User: The target is a MerR family transcriptional regulator from Exiguobacterium: MRIFGKALLKIGQVAEATGLSKRTIDYYTSLGLLTTERTASGYRLYTEDVIQHIQKIEYLKTQRLSLQEILAFFTEREMKTSDVIYQEVKQLQETVNGLEQRLMSATDFEKQEIRLELSRRLTLIASLIAQL

The starting minibinder is: MSREERRRRREDEVFAQELRIARFQLDAMPEVLKEKKELIKVRPSSGEEERERKRARLKAEFERKKKKRQRAARAYERKLERLRERARE

Here is the predicted structure of the unmutated complex.
């Protein structure tokens, strides 16, 4: 099964790829360090990028961070990333609003240029959606 | 109305619909980001059954909202395709 074009892995495949026991991966999942989905039959599935994420956790452990500290670090980064995207969305809304207002009073020549700029901004919207 | 005027009118309709779709998506993003942050705040932890139930309720609520947004987006896209086909005539 794939989510957003990414392969999904069972816990045993994650264990094999990372060298960790299934029990350790279960433990990380229960702490909220790993994102997972459950099948209708109750199995946990992980996106393929979980392997890289586990490697980051293991590296931070070598830097003597506790699992609680590691969770706090990733949580803060996720919150900051969401805040950045939110500000980008607000700025894009303002830009599009301004372009639409200019379009209402534009000459035929100005309309063509404003439409091109709106099209460029709409492409940015698609990029932002892909980050979510 | 001339052929050129009809063609220009149809092209204007296509552009207007493209803009409506993009505005719908852009205007939905603040709510999507808020939902994502709420789920971050309620991460599961071992032994906290109430947190797990709260997270499950939030995920179900957000999934219903996601499906509603997806249905609305598909409707916008179907209209866009119809307008594009008429513009080719």
């Amino acid at each position: 099964m794939r989510i957003f074009g990414k392969a999904l892995l069972k816990i045993g495949q994650v264990a094999e790829a990372t060298g960790l026991s299934k029990r350790t991966i279960d433990y990380y999942t229960s702490l909220g360090l790993l994102t997972t989905e459950r099948t209708a039959s109750g199995y946990r599935l992980y996106t393929e990028d979980v392997i890289q994420h586990i490697q980051k956790i293991e590296y931070l452990k070598t830097q003597r961070l506790s699992l609680q500290e590691i969770l706090a670090f990733f949580t803060e980064r996720e919150m900051k990333t969401s805040d950045v995207i939110y500000q980008e969305v607000k700025q894009l809304q303002e830009t599009v609003n301004g372009l639409e207002q200019r379009l209402m009073s534009a000459t035929d020549f100005e309309k063509q240029e404003i439409r091109l700029e709106l099209s460029r901004r709409l492409t940015l919207i698609a990029s932002l959606i892909a980050q979510l | 109305m001339s052929r050129e005027e009809r063609r220009r009118r149809r092209e204007d309709e296509v552009f207007a619909q493209e803009l409506r779709i993009a505005r719908f998506q852009l205007d939905a993003m603040p709510e999507v980001l808020k939902e994502k942050k709420e789920l971050i705040k309620v991460r599961p932890s071992s032994g906290e059954e109430e947190r797990e139930r709260k997270r499950a309720r939030l995920k179900a609520e957000f999934e219903r909202k996601k499906k509603k947004r997806q249905r609305a987006a598909r409707a916008y896209e179907r209209k866009l395709e119809r307008l594009r086909e008429r513009a080719r005539e």

Where do they meet?

Model: The binder's first helix lies along the target's helices, covering hydrophobic residues such as Met79, Val89 and Leu122, with polar contacts alongside. Structures and binding changes alike are computed for each variant, not measured. Each mutant is built on and compared with the template, the best design so far.

User: Take L19R, A28S, K41L and E63A. Leu19 touches target Glu100 and Leu118, Lys41 touches target Met79, and the other two have no steady partner. What is the predicted effect on binding?

Model: Improvement. Arg19 rests against target Leu118 and Leu122, despite the target's similarly charged Arg115 nearby. Leu41 may suit the greasy target Met79 better than lysine, but no swap can be credited alone. This mutant becomes the template.

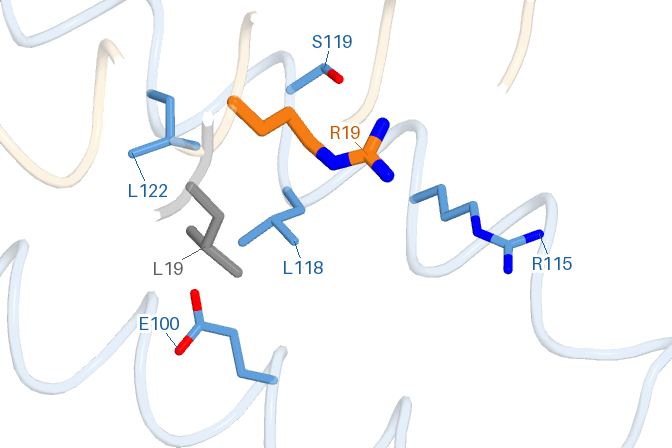
L19R near target Glu100, Arg115, Leu118, Ser119 and Leu122, with the old side chain gray, the new orange and the target blue. Only one of the repeated predictions is pictured each time, with dashes for its possible hydrogen bonds; the text follows the consensus of the predictions, so the two can differ.

User: Are R19Q, L26V, L33R and E48K deleterious? Besides Arg19's contacts, Leu26 meets target Val89, Leu92, Gln93 and Ile125; Leu33 meets target Ile85, Tyr86 and Leu132; and Glu48 pairs with target Arg44.

Model: Yes, severely so in the prediction, which finds no reliable placement. Shrinking one leucine, charging another and reversing a paired charge could each contribute.

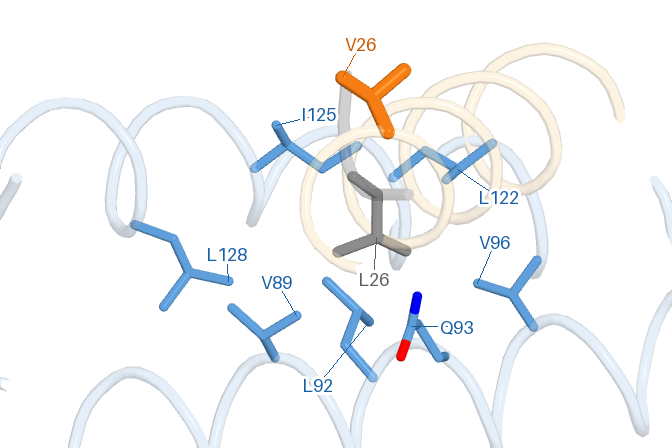
L26V overlaid on the template's pose, near target Val89, Leu92 and Ile125.

User: Do P30K, K37R, K59R and A63E reduce binding? Pro30 touches target Tyr86 and Val89, Lys37 and Lys59 pair with target Asp83 and Glu37 respectively, and Ala63 has no partner.

Model: Yes, they reduce predicted binding. Lys30 adds a hydrogen bond to target Gln93 and Arg37 keeps its salt bridge, but Arg59 loses its own, possibly part of the cost.

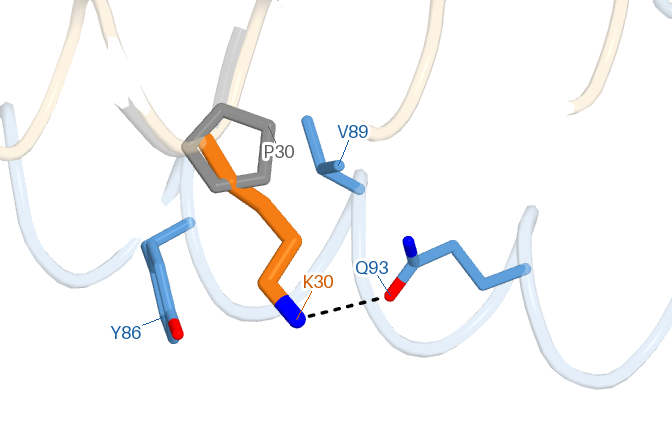
P30K beside target Tyr86, Val89 and Gln93.

User: Gln25 only grazes target Ile125 and Ile129. How would you sum up Q25M?

Model: A large predicted decline, with no dependable bound arrangement. Methionine would seem suited to those hydrophobic neighbors, so the contacts don't explain it.

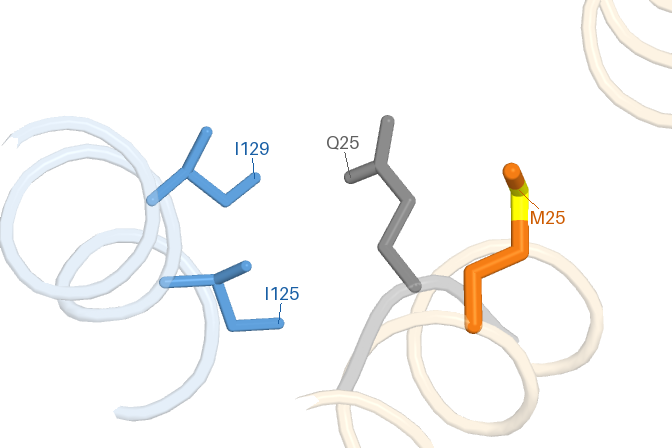
Q25M overlaid on the template's pose, near target Ile125 and Ile129.

User: Glu52, on the binder's second helix, forms salt bridges with target Arg38 and Arg44. Is E52H deleterious?

Model: No, it is predicted to be neutral. His52 leans on target Arg38, which also pairs with binder Glu48 and Glu49, perhaps compensating. The template stays.

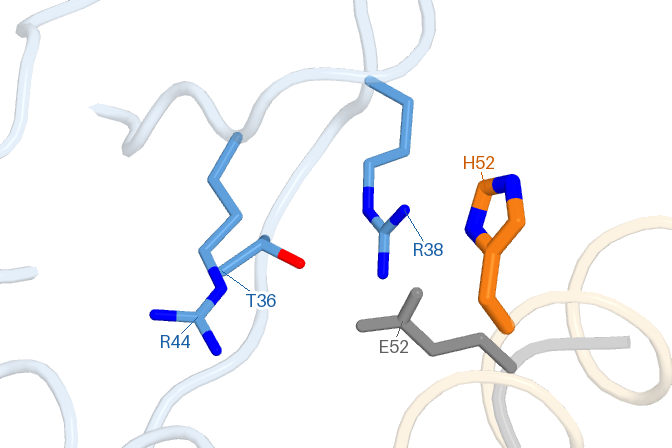
E52H beside target Thr36, Arg38 and Arg44.

User: Do R19K, M29L, L33V and I40S reduce binding? Arg19 and Leu33 lie on the hydrophobic stretch, Met29 touches target Val89, Leu128, Ile129 and Leu132, and Ile40 touches target Glu78 and Met79.

Model: Yes, modelled binding drops. The binder shifts, Val33 keeps only target Tyr86, and binder Arg23 loses its partners. The smaller side chains probably fill the interface less well.

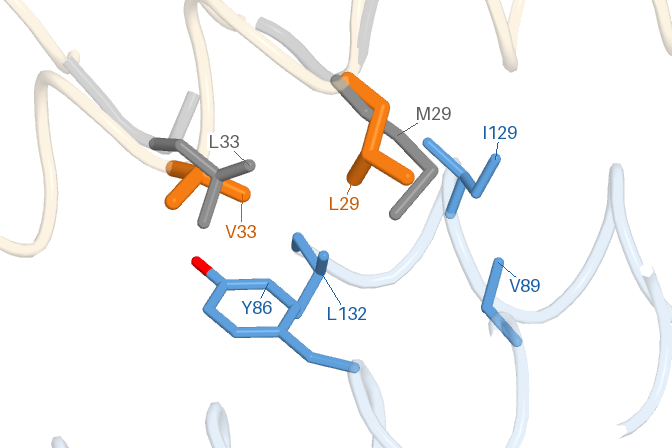
M29L and L33V near target Tyr86 and Ile129, with the template overlaid on the new pose.

User: Next come R23P, L26G, E52V and R55S. Arg23 contacts target Val96, Asn97 and Glu100, Leu26 sits among hydrophobic residues, Glu52 pairs with target arginines, and Arg55 skims target Thr35. The verdict?

Model: A steep predicted decline, without a trustworthy pose. Proline and glycine both tend to destabilize helices, and here they also remove interface side chains.

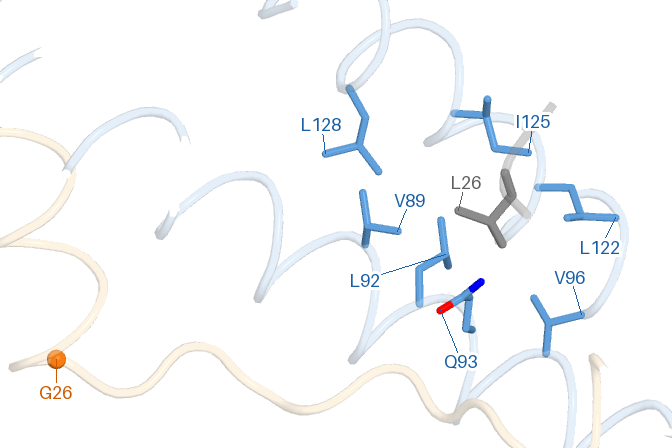
L26G overlaid on the template's pose, near target Val89, Leu92 and Ile125.

User: Are D27Q, I40K, R51H and R55T deleterious? Asp27 hydrogen-bonds to target Gln93 and Arg51 to target Ser30's backbone, while Ile40 covers target Met79 and Arg55 is peripheral.

Model: Yes, predicted binding is far worse, and the placement is uncertain. Disturbed hydrogen bonds or a charge replacing Ile40 might be responsible.

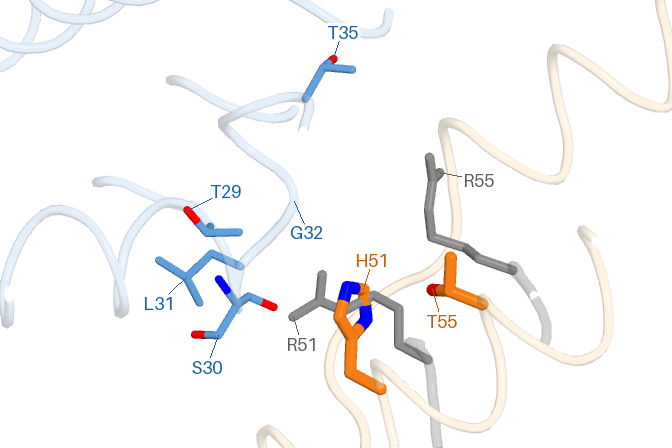
R51H and R55T near target Thr29, Ser30 and Thr35.

User: Do A22I, P30Y, L33I and K59Y reduce binding? Ala22 touches target Leu122, Pro30 and Leu33 flank target Tyr86, and Lys59 pairs with target Glu37.

Model: Yes, they are expected to. Ile22 reaches more hydrophobic residues, but the binder shifts and Tyr59 cannot keep the salt bridge. The added bulk may displace the helix.

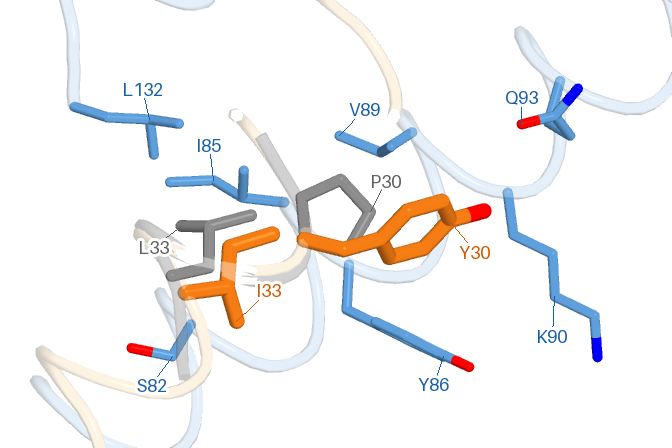
L33I and P30Y near target Ile85, Tyr86, Val89 and Leu132.

User: Glu48 touches target Ser30 and pairs with target Arg44. What consequence does E48N have?

Model: Essentially none is predicted. Asn48 has no lasting contact, and binder Arg51 and Glu52 lose polar links too, suggesting this patch contributes little. The template stays.

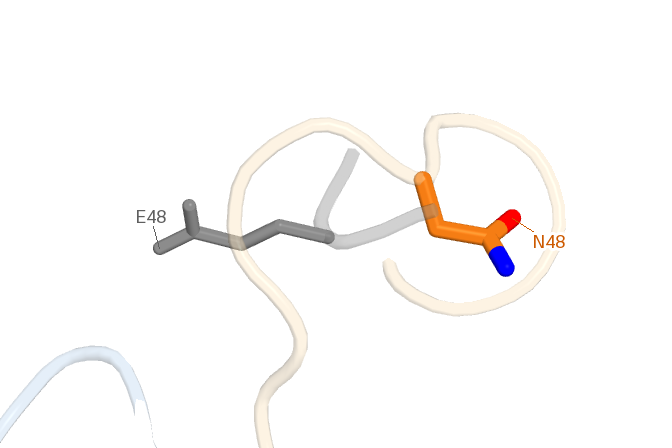
E48N with the template overlaid on the new pose and no target residue close enough to draw.

User: Are R23D, L26F, I40K and L41V deleterious? Arg23 pairs with target Glu100, Leu26 nestles by target Val89, and Ile40 and Leu41 share target Met79.

Model: Yes, strongly, according to the prediction, and no convincing complex emerges. Asp23 could repel target Glu100, and phenylalanine may not fit the leucine's space.

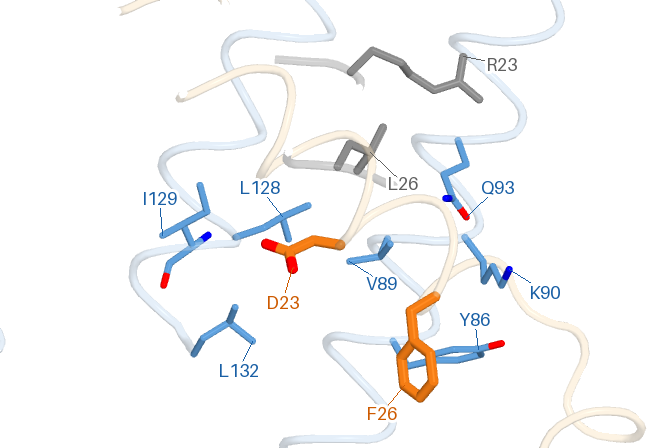
L26F and R23D overlaid on the template's pose, with target Tyr86, Val89 and Gln93.

User: Do A22L, K37I, E48Q and E52V reduce binding? Ala22 meets target Leu122, Lys37 pairs with target Asp83, and both glutamates pair with target Arg44.

Model: Yes, computed binding falls sharply, leaving the pose unresolved. Since positions 48 and 52 each tolerate losing their charge, crowding at 22, losing Lys37's salt bridge or the combined losses may matter more.

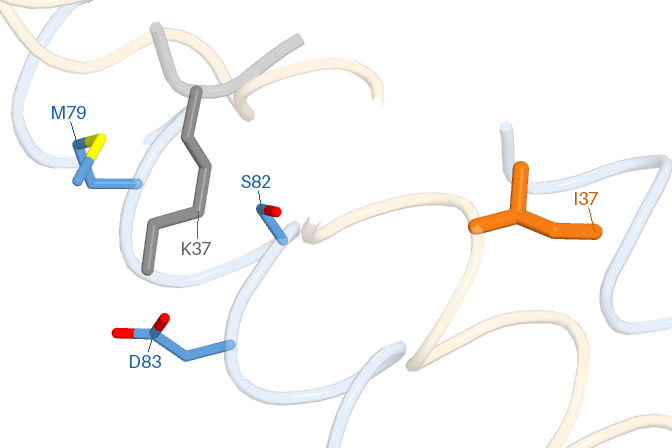
K37I overlaid on the template's pose, near target Met79, Ser82 and Asp83.

User: Consider R19E, R23H, L26I and L33M, where the old residues touch target Leu118, Val96, Leu92 and Ile85, respectively. Briefly, what happens?

Model: A large predicted decline, with no credible docking. Positions 26 and 33 stay hydrophobic, so side-chain shape or the loss of both arginines near target Glu100 may be the cause.

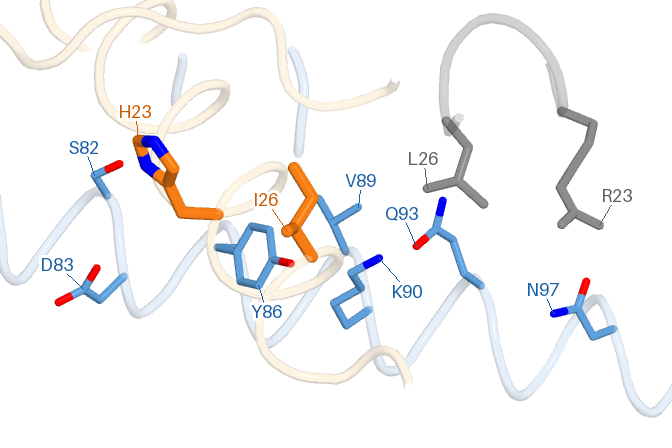
L26I and R23H overlaid on the template's pose, with target Val89, Gln93 and Asn97.

User: Val32 just brushes target Leu132. Is V32I deleterious?

Model: No, it is modelled as neutral. Ile32 makes the same glancing contact, so its extra carbon probably buries little. The swap is not kept.

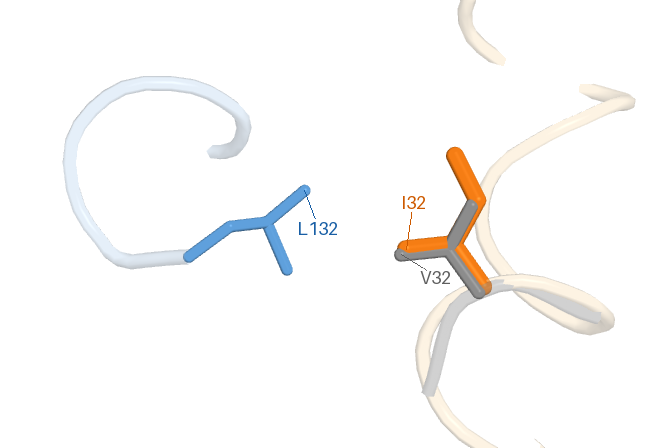
V32I beside target Leu132.

User: Does E52D, shortening the side chain that bridges target Arg38 and Arg44, reduce binding?

Model: No, predicted binding holds. Asp52 keeps only target Arg38, which binder Glu48 also engages, so these charges seem able to rearrange. The template is unchanged.

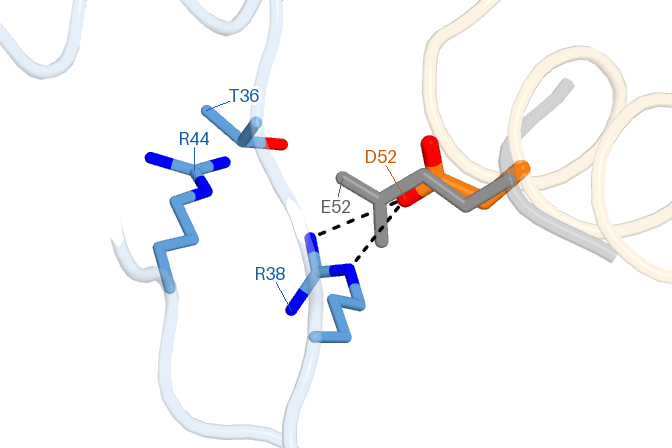
E52D beside target Thr36, Arg38 and Arg44.

User: Asp27 hydrogen-bonds to target Gln93. What is predicted for D27N?

Model: Decline. Asn27 keeps that bond, but binder Leu33 and Lys36 lose hold of target Leu132. The negative charge may matter, though the local contacts don't show why.

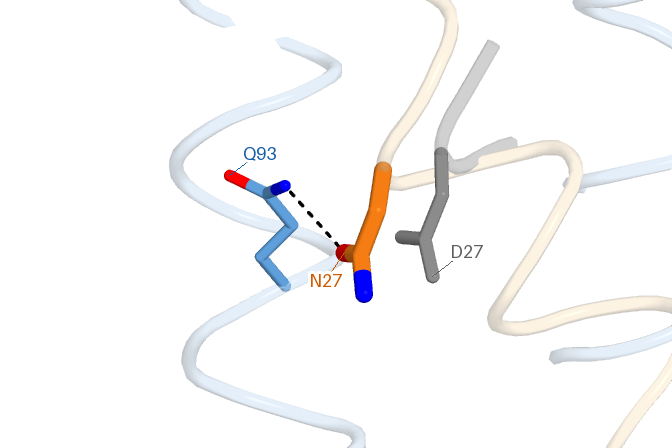
D27N beside target Gln93.

User: Are D27H, E48T, R51S and E52W deleterious? Asp27 bonds to target Gln93, Arg51 to target Ser30, and the glutamates to target arginines.

Model: Yes, predicted binding suffers greatly. The binder sits differently, with Trp52 against target Leu31, Leu67, Gln68 and Leu71 and the other swapped residues out of steady contact. Tryptophan may favor another patch once those polar links are gone.

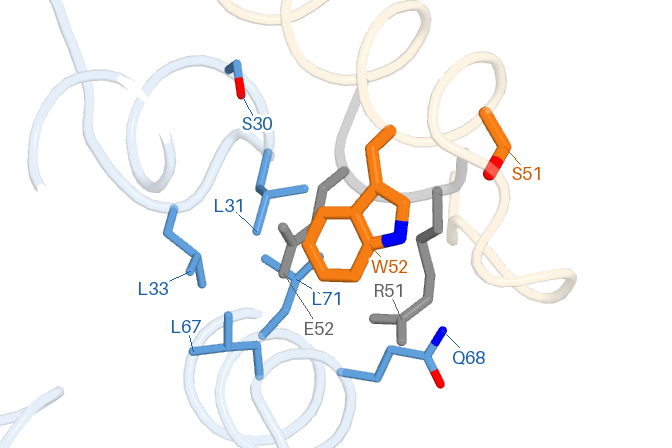
E52W and R51S near target Ser30, Leu31, Leu67 and Leu71, with the template overlaid on the new pose.

User: Pro30 rests on target Tyr86 and Val89. Does P30E reduce binding?

Model: No, it increases predicted binding. Glu30 hydrogen-bonds to target Tyr86 and Gln93 and forms a salt bridge with target Lys90. Removing proline may help the helix, but the mutants carrying lysine or tyrosine here fare worse, albeit with other swaps, so the acid probably matters. This becomes the template.

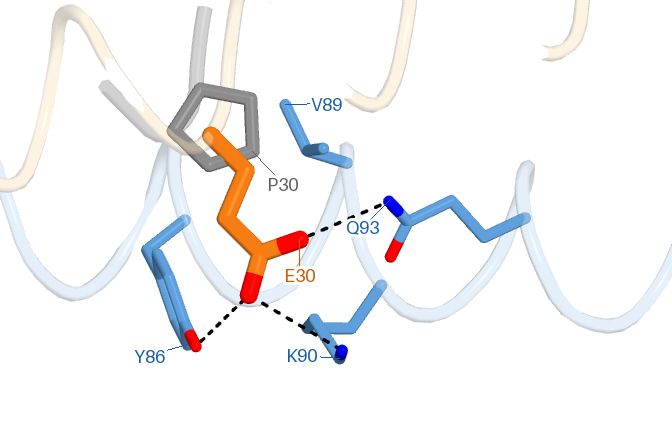
P30E beside target Tyr86, Val89, Lys90 and Gln93.

User: Which design is best overall?

Model: The one carrying L19R, A28S, P30E, K41L and E63A, with a confidently modelled interface and far better predicted binding than the start: MSREERRRRREDEVFAQERRIARFQLDSMEEVLKEKKELILVRPSSGEEERERKRARLKAEFARKKKKRQRAARAYERKLERLRERARE

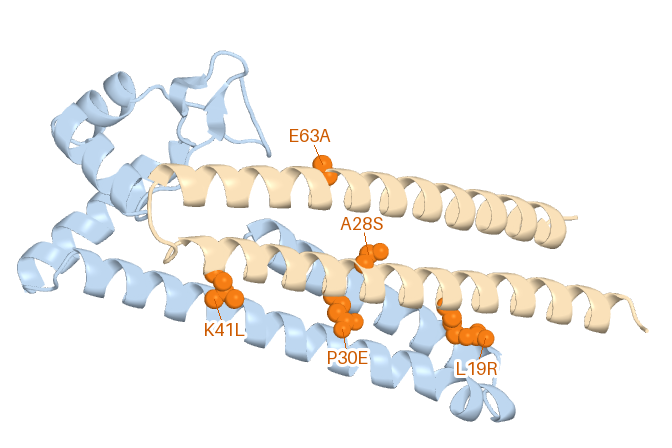
The final complex, with the target pale blue, the binder pale orange and side chains changed from the start as orange spheres.

User: What does this target want from a binder?

Model: The predictions favor an intact first helix presenting hydrophobic Leu26, Met29, Leu33 and Ile40, with small Ala22 beside them. Matching polar groups border that strip: Glu30 by target Lys90, Asp27 by target Gln93, Arg23 by target Asn97, and Arg19, now paired with target Glu100. Single swaps support acids at binder positions 27 and 30 and glutamine over methionine at 25; the rest is inferred from contacts and combined swaps.

Binder positions 32, 48 and 52 tolerate modest individual changes without predicted gain. The predictions disfavor mutants that shrink, reshape or charge the hydrophobic strip, put helix breakers in it, or remove several polar links at once.